Mutations at the interface between a nanobody and HxsD

The starting design is a 125-residue nanobody modelled against HxsD, a His-Xaa-Ser system protein from Pseudoxanthomonas, of which the target sequence may be one domain. Its CDR3 loop lies along a target strand, while CDR2 meets a neighboring helix.

Target: MDSIELELDAMFFDVDVIARTAYRYSGDFYVLVKSAGANHVVTLRPRTSDIDMADLAARFQTDACDDRLRAQVALHTGDLQRLLMREALESAEPKGDNRL

Starting design: QVQLVESGGGSVQAGGSLRLSCAASGRTISTDLLAWFRQAPGKERENVAVITSSGGSTYYAESVKGRFTISRDNAKNTVYLQMNSLKPEDTAVYYCAADQDVIFAFGFDWGYDYWGQGTQVTVSS

Computed backbone of the complex, before any changes:
């Protein structure tokens, strides 16, 4: 049963993004991701012979781009949440109340 | 030499909980891909859970989602599997596995260089 291999730029795609994408395929495929210099090499082997292999590399790359975008959005949201938490804590701090 | 040693297995009634531990010696596994596998009698070994080297991402077989939790404690050089709401179908030998060069694997047991000897988990109805 044949597998495919594809390479993804390691500077563009971080390891957690690729792992998330690769796991999405684990229902139909055995999945392996290794580092190879400037790239991550993804291997997908179908679990059974009747699994759809059409455009598999392109489908994976599209999903990886989508997952990268999702991760970037989460990062920016987290930065905003940290800023808002910091402002709330600074506003709530007591200031020089000597009456106690 | 590098060793992975599982503990925490045993017998429990359905609905119960167990926590498996896998302690590593001979090398630090803080940057490794870590996984738990299981093999029931007469069945193929299956990947149960994976935690990436970053420690931020965990992945599970569909059959255990919501019931099992993989975690790591890098200070103790140990990986854990918390197993809740256990079912008789969870009866198997459980193995921990580690690899320093693989970023992610699911379903591939040959992608892991280091394996423990296994611990038996038995769930009775």
């Amino acid at each position: 049963m044949d597998s495919i291999e594809l390479e993804l730029d390691a500077m563009f795609f971080d390891v957690d993004v690729i792992a998330r994408t690769a796991y999405r395929y684990s229902g139909d495929f055995y999945v392996l991701v290794k580092s190879a210099g400037a790239n991550h090499v993804v291997t997908l082997r179908p679990r059974t012979s009747d699994i759809d292999m059409a455009d598999l590399a392109a489908r994976f790359q599209t999903d990886a781009c989508d997952d990268r975008l999702r991760a970037q959005v989460a990062l920016h949201t987290g930065d905003l949440q940290r800023l808002l938490m910091r402002e709330a804590l600074e506003s709530a701090e007591p200031k020089g109340d000597n009456r106690l | 030499q590098v060793q992975l040693v599982e503990s925490g297995g045993g017998s429990v009634q359905a609905g119960g909980s167990l926590r498996l531990s896998c302690a590593a010696s001979g090398r630090t596994i803080s940057t490794d891909l870590l996984a738990w596998f299981r093999q029931a009698p007469g069945k193929e070994r299956e990947n149960v859970a994976v935690i990436t080297s970053s420690g931020g991402s965990t992945y599970y077989a569909e059959s255990v989602k919501g019931r099992f939790t993989i975690s790591r404690d890098n200070a103790k050089n140990t990986v854990y599997l918390q197993m809740n709401s256990l079912k008789p179908e969870d009866t198997a030998v459980y193995y921990c596995a580690a690899d320093q060069d693989v970023i992610f694997a699911f379903g591939f047991d040959w992608g892991y260089d280091y394996w423990g000897q296994g611990t038996q988990v038995t769930v009775s109805s």

Numbering is sequential along each chain. The binder's Ile103, Phe104 and Phe106 form backbone hydrogen bonds with the target strand at Val33 and Val31. The binder's Thr52 and Ser54 hydrogen-bond to the target's Asp16, and its Tyr59 rests on the helix. All structures and effects described here are model predictions, untested by experiment.

The first mutant has isoleucine in place of the binder's Ala105, which only grazes the target's Val31 and Leu32. The mutation is a predicted loss for binding. Isoleucine packs against Leu32, but the binder's Phe108 loses both Val31 and Leu32, suggesting that the branched side chain crowds its neighbor.

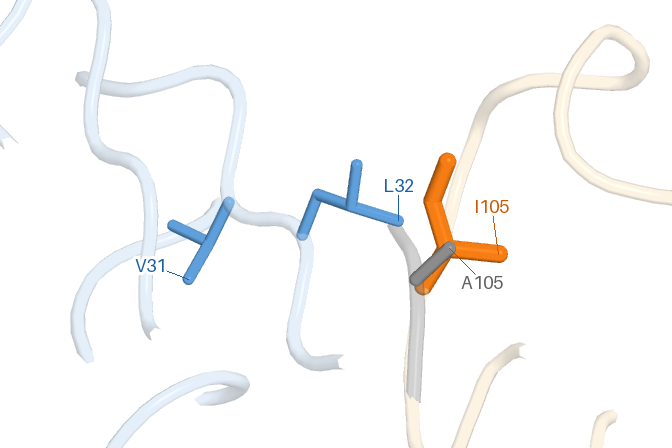
Isoleucine in place of Ala105 near the target's Val31 and Leu32, with the old side chain gray, the new one orange and target residues blue. Dashes in these pictures mark polar contacts in a single prediction; the text follows the consensus of the predictions, so the two can differ.

The next mutant has aspartate in place of the binder's Tyr59, which lies against the target's Ala19, Arg20 and Tyr23 and hydrogen-bonds to the Arg20 backbone. Grafting it onto the running best leaves the predicted grip about the same, and it is not kept. Aspartate finds no steady partner and the pose shifts. New contacts, including a salt bridge from the binder's Asp99 to the target's Lys34, may offset those lost.

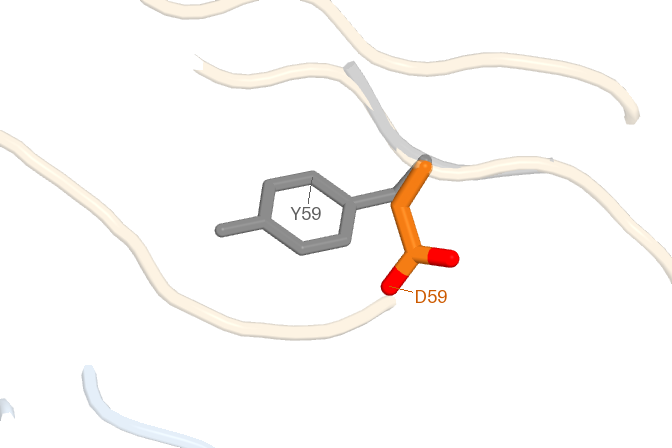
Aspartate in place of Tyr59, with the old binder laid onto the new pose and no target residue close enough to draw.

A triple mutant puts alanine in place of the binder's Tyr59, asparagine in place of Asp101 and tyrosine in place of Phe106. Tyr59 rests on the helix, Asp101 brushes the target's Lys34 and Ser35, and Phe106 packs against its Tyr23 and Ser26. The combination greatly weakens predicted binding. No reliable pose emerges, so the cause cannot be assigned to any one mutation.

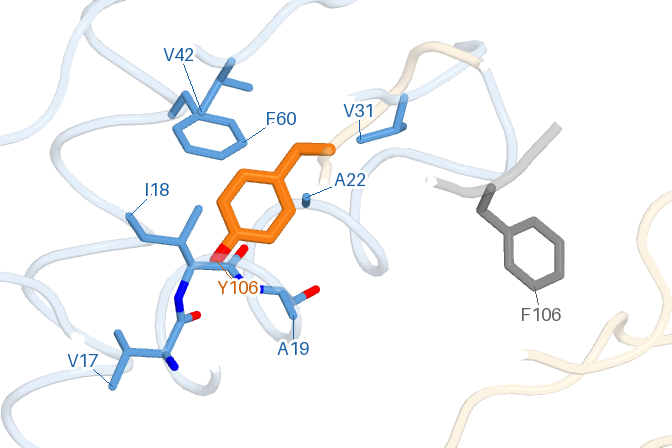
Tyrosine in place of Phe106, laid onto the earlier design's pose, among target residues including Ile18, Ala19, Ala22 and Val31.

The binder's Val102 touches the target's Leu32 and Lys34. If alanine is put in its place, the binder is expected to bind better, and this mutant becomes the running best. Alanine retains only the Lys34 contact. The contacts do not explain the gain, although a smaller side chain might let the loop settle more easily.

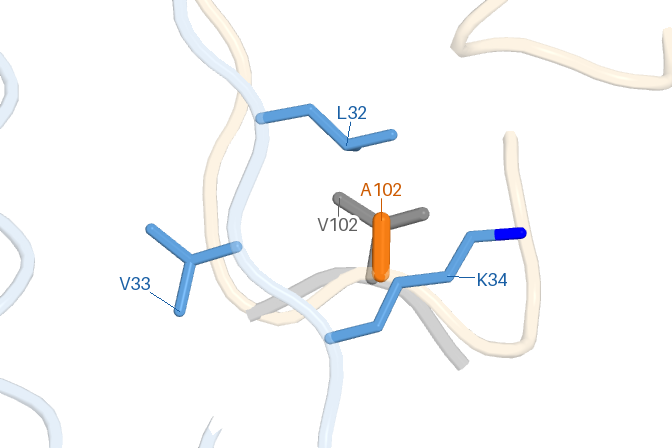
Alanine in place of Val102, beside the target's Leu32, Val33 and Lys34.

Glutamate next goes in place of the binder's Ile103, which packs against the target's Val15, Val33, Lys34, Ser35 and His40. According to the prediction, this makes the binder better at holding the target, and it is carried forward. Glutamate preserves most of the packing and the backbone bond to Val33, and adds hydrogen bonds to His40 and the Ser35 backbone. The site probably suits a side chain with a nonpolar stem and a polar tip.

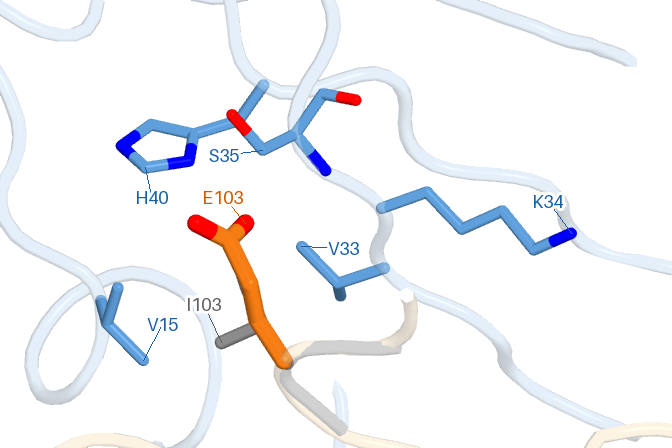
Glutamate in place of Ile103, with the target's Val15, Val33, Lys34, Ser35 and His40.

Another mutant combines tyrosine in place of the binder's Asp32, glutamate in place of Trp110 and alanine in place of Gly111. Trp110 by now only skims the target's Arg45, and the others have no steady contact. Together they are a predicted gain for binding, and all three join the running best. Glu110 forms a salt bridge with Arg45, Ala111 grazes the target's Leu32, and the binder's Tyr32 makes no lasting contact. The charge pairing is a plausible cause, but no mutant isolates it. CDR2's hydrogen bonds to the target's Asp16 are lost.

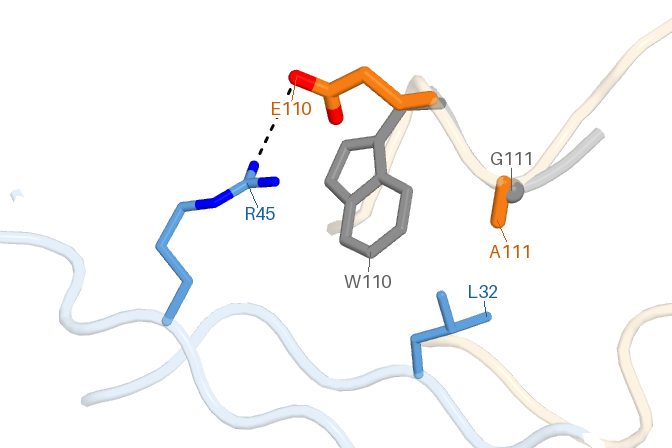
Glutamate in place of Trp110 and alanine in place of Gly111, near the target's Leu32 and Arg45.

Isoleucine then goes in place of the binder's Phe104, whose ring touches Ala19, Ala22 and Tyr23 on the target helix and Val31 and Val33 on the strand. Grafting this onto the running best sharply loosens its predicted grip. Isoleucine keeps the backbone bond but reaches only Ala19 and Val33. Hydrophobic character alone appears insufficient to fill the space between helix and strand.

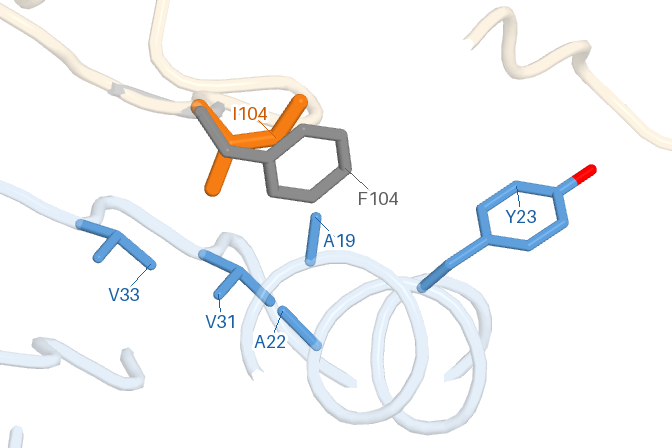
Isoleucine in place of Phe104, with the target's Ala19, Ala22, Tyr23, Val31 and Val33.

Glycine in place of the same Phe104 removes the side chain that spans helix and strand. It greatly weakens binding in the model. Only the backbone bond to the target's Val33 remains, so strand pairing probably cannot compensate for the missing packing.

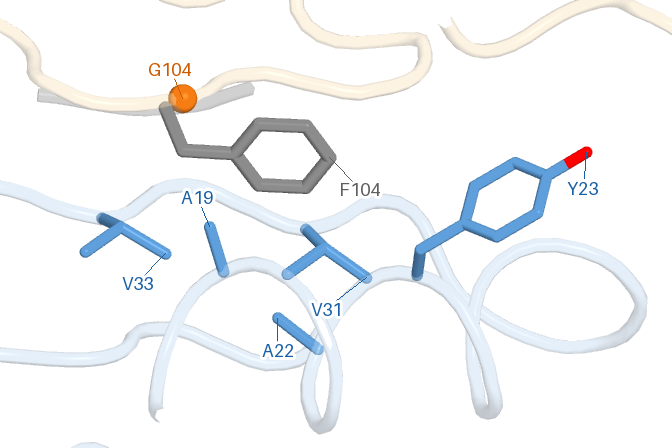
Glycine in place of Phe104, facing the target's Ala19, Ala22, Tyr23, Val31 and Val33.

Histidine offers a different ring for the space that the binder's Phe104 occupies. If this mutation is made, the binder is predicted to bind far worse. Histidine keeps the backbone bond but, like isoleucine, packs only against the target's Ala19 and Val33. The site seems to require a ring that is both large and nonpolar.

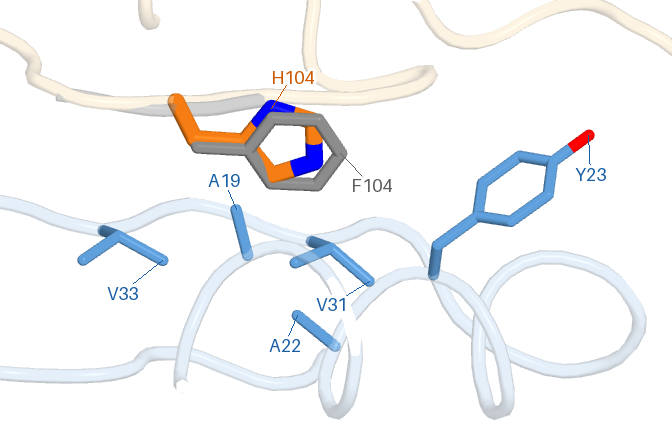
Histidine in place of Phe104, among the target's Ala19, Ala22, Tyr23, Val31 and Val33.

Leucine goes in place of the binder's Phe108, which covers the target's Tyr30, Val31, Leu32, Thr43 and Arg45. According to the prediction, the binder is about as good at holding the target, and phenylalanine stays. Leucine touches only Tyr30 and Leu32, while CDR2 regains its bonds to Asp16. Either those bonds compensate or the ring's wider coverage adds little.

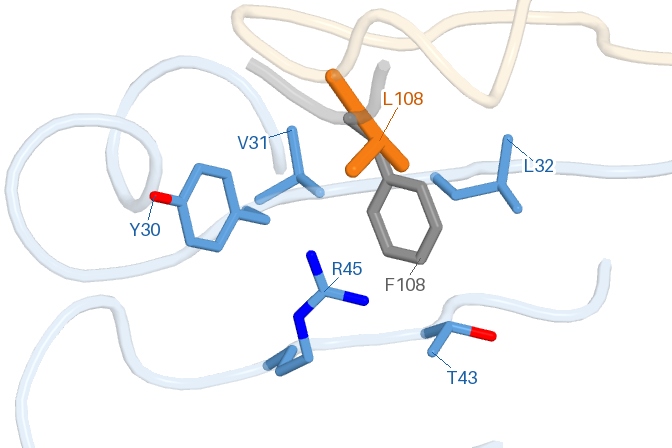
Leucine in place of Phe108, over the target's Tyr30, Val31, Leu32, Thr43 and Arg45.

Glutamate in place of the binder's Asp101 lengthens a side chain that now has no steady target contact. The mutation is essentially binding-neutral in the model and is not adopted. Glutamate also finds no partner, consistent with a charge retained away from the contact surface.

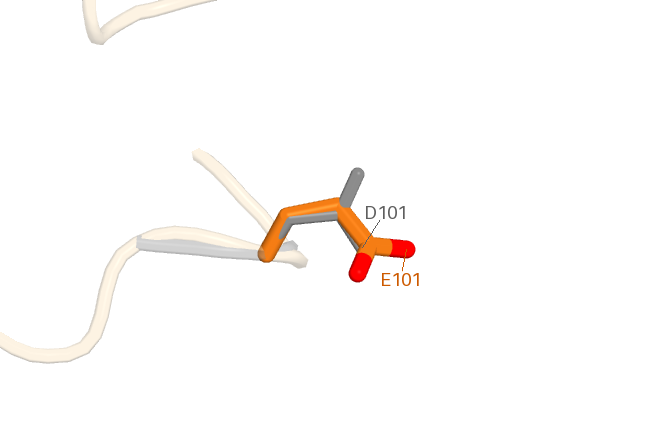
Glutamate in place of Asp101, with no target residue near enough to draw.

Methionine goes in place of the binder's Phe106, which packs against the target's Tyr23 and Ser26 and bonds through its backbone to Val31. Grafting it onto the running best leaves the computed grip roughly unchanged, and it is set aside. Methionine preserves all these contacts, perhaps because its flexible chain can follow the surface that the ring covered.

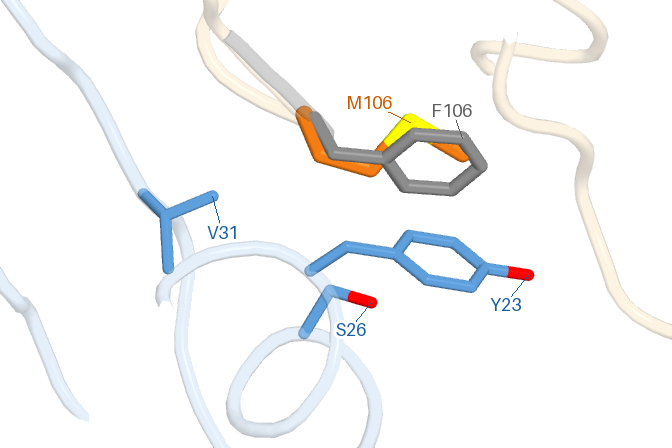
Methionine in place of Phe106, beside the target's Tyr23, Ser26 and Val31.

Leucine in place of Phe106 presents a branched side chain to the same target residues, Tyr23 and Ser26. It weakens predicted binding. Its own contacts match those of methionine, and both mutants regain bonds to Asp16. Here, however, the binder's Phe104 loses Tyr23 and its Phe108 loses the target's Thr43, so the branched shape may unsettle the surrounding loop.

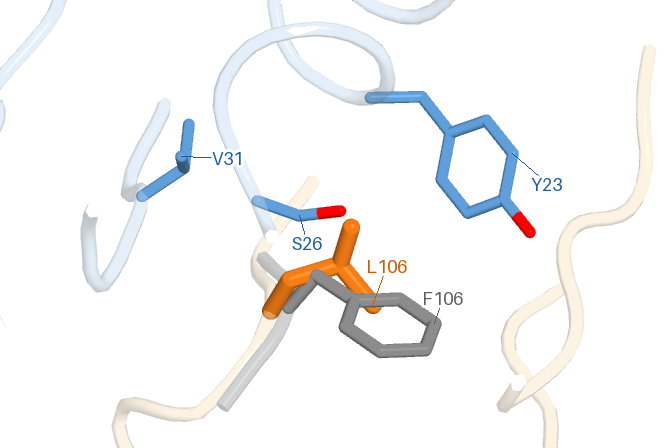
Leucine in place of Phe106, beside the target's Tyr23, Ser26 and Val31.

A further mutant has aspartate in place of the binder's Phe104, tryptophan in place of Gly107 and glutamate in place of Phe108. Both phenylalanines pack broadly on the target, while Gly107 lightly touches its Tyr30 and Arg47. With these mutations, the binder is expected to bind far worse. The model finds no dependable pose. Losing Phe104 could suffice, given the single mutants there, but the contributions are not separated.

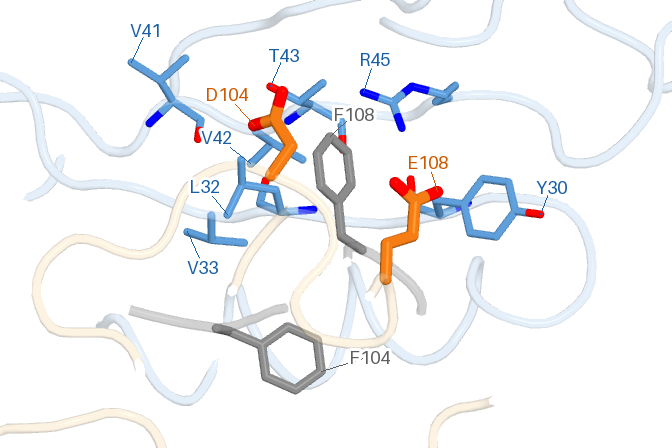
Aspartate in place of Phe104 and glutamate in place of Phe108, laid onto the earlier design's pose, near target residues including Tyr30, Leu32, Val33 and Arg45.

Serine in place of the binder's Phe108 puts a small polar group where the ring covers the target from Tyr30 to Arg45. According to the prediction, the binder holds the target about as well, and the running best stands. Serine touches only Tyr30, and the Asp16 bonds return. Together with leucine, this suggests that Phe108 matters less than its broad contact implies.

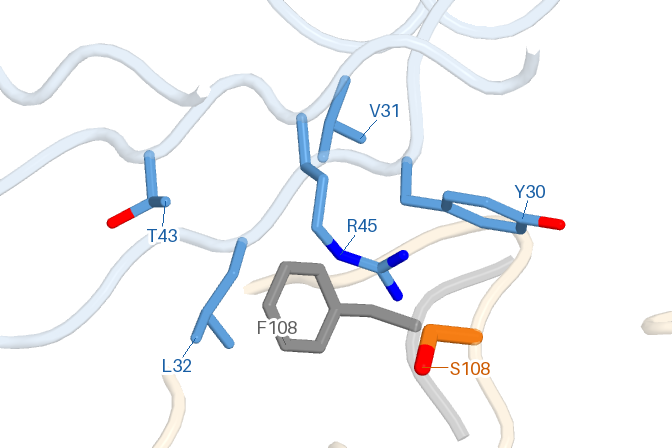
Serine in place of Phe108, over the target's Tyr30, Val31, Leu32, Thr43 and Arg45.

Isoleucine in place of the binder's Ser54 is combined with phenylalanine in place of Gly107 and tyrosine in place of Phe108. Ser54 grazes the target's Val15 and Asp16, Gly107 grazes Tyr30 and Arg47, and Phe108 covers the strands. The set is a large predicted loss for binding. Ile54 hardly reaches Asp16, Phe107 packs against Ser26, Tyr30 and Arg47, and Tyr108 retains Tyr30, Leu32 and Arg45. The binder's Phe104 loses the target's Tyr23 and Val31. Added bulk may lever the loop out of position, though no single mutation can be blamed.

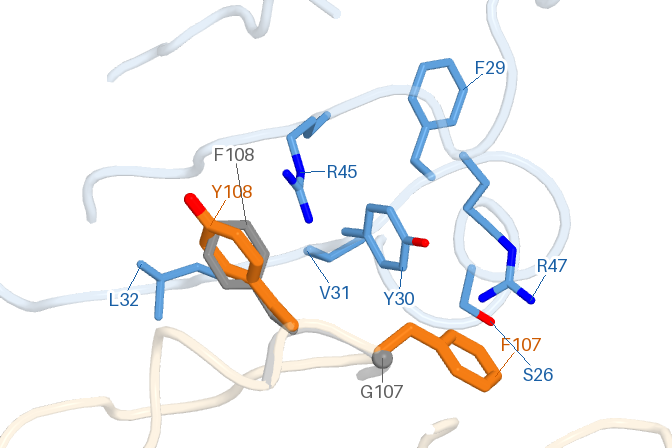
Phenylalanine in place of Gly107 and tyrosine in place of Phe108, with target residues including Ser26, Tyr30, Leu32, Arg45 and Arg47.

The best design overall carries Tyr32, Ala102, Glu103, Glu110 and Ala111. It is predicted to bind far better than the starting design, and its interface is modelled with confidence.

Final design: QVQLVESGGGSVQAGGSLRLSCAASGRTISTYLLAWFRQAPGKERENVAVITSSGGSTYYAESVKGRFTISRDNAKNTVYLQMNSLKPEDTAVYYCAADQDAEFAFGFDEAYDYWGQGTQVTVSS

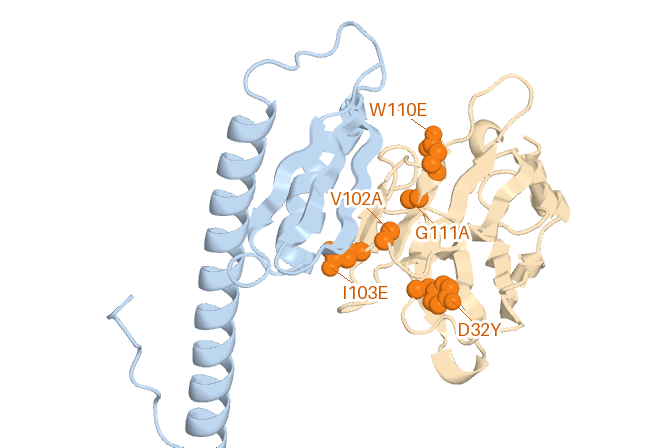
The final complex, with the target pale blue, the binder pale orange and side chains that differ from the start as orange spheres.

The predictions favor a binder whose CDR3 backbone pairs with the target's Val31 and Val33, anchored by phenylalanine at 104 between helix and strand. They favor glutamate at 103 reaching the target's His40, alanine at 102 and 105, and phenylalanine or methionine at 106. Glutamate at 110 opposite the target's Arg45 is favored as part of a group with Tyr32 and Ala111. Binder positions 59, 101 and 108 tolerate the single substitutions tried, and bonds to the target's Asp16 do not track predicted binding. The changes to avoid are smaller or more polar residues at 104, isoleucine at 105, leucine at 106 and, less certainly, a bulky ring at 107.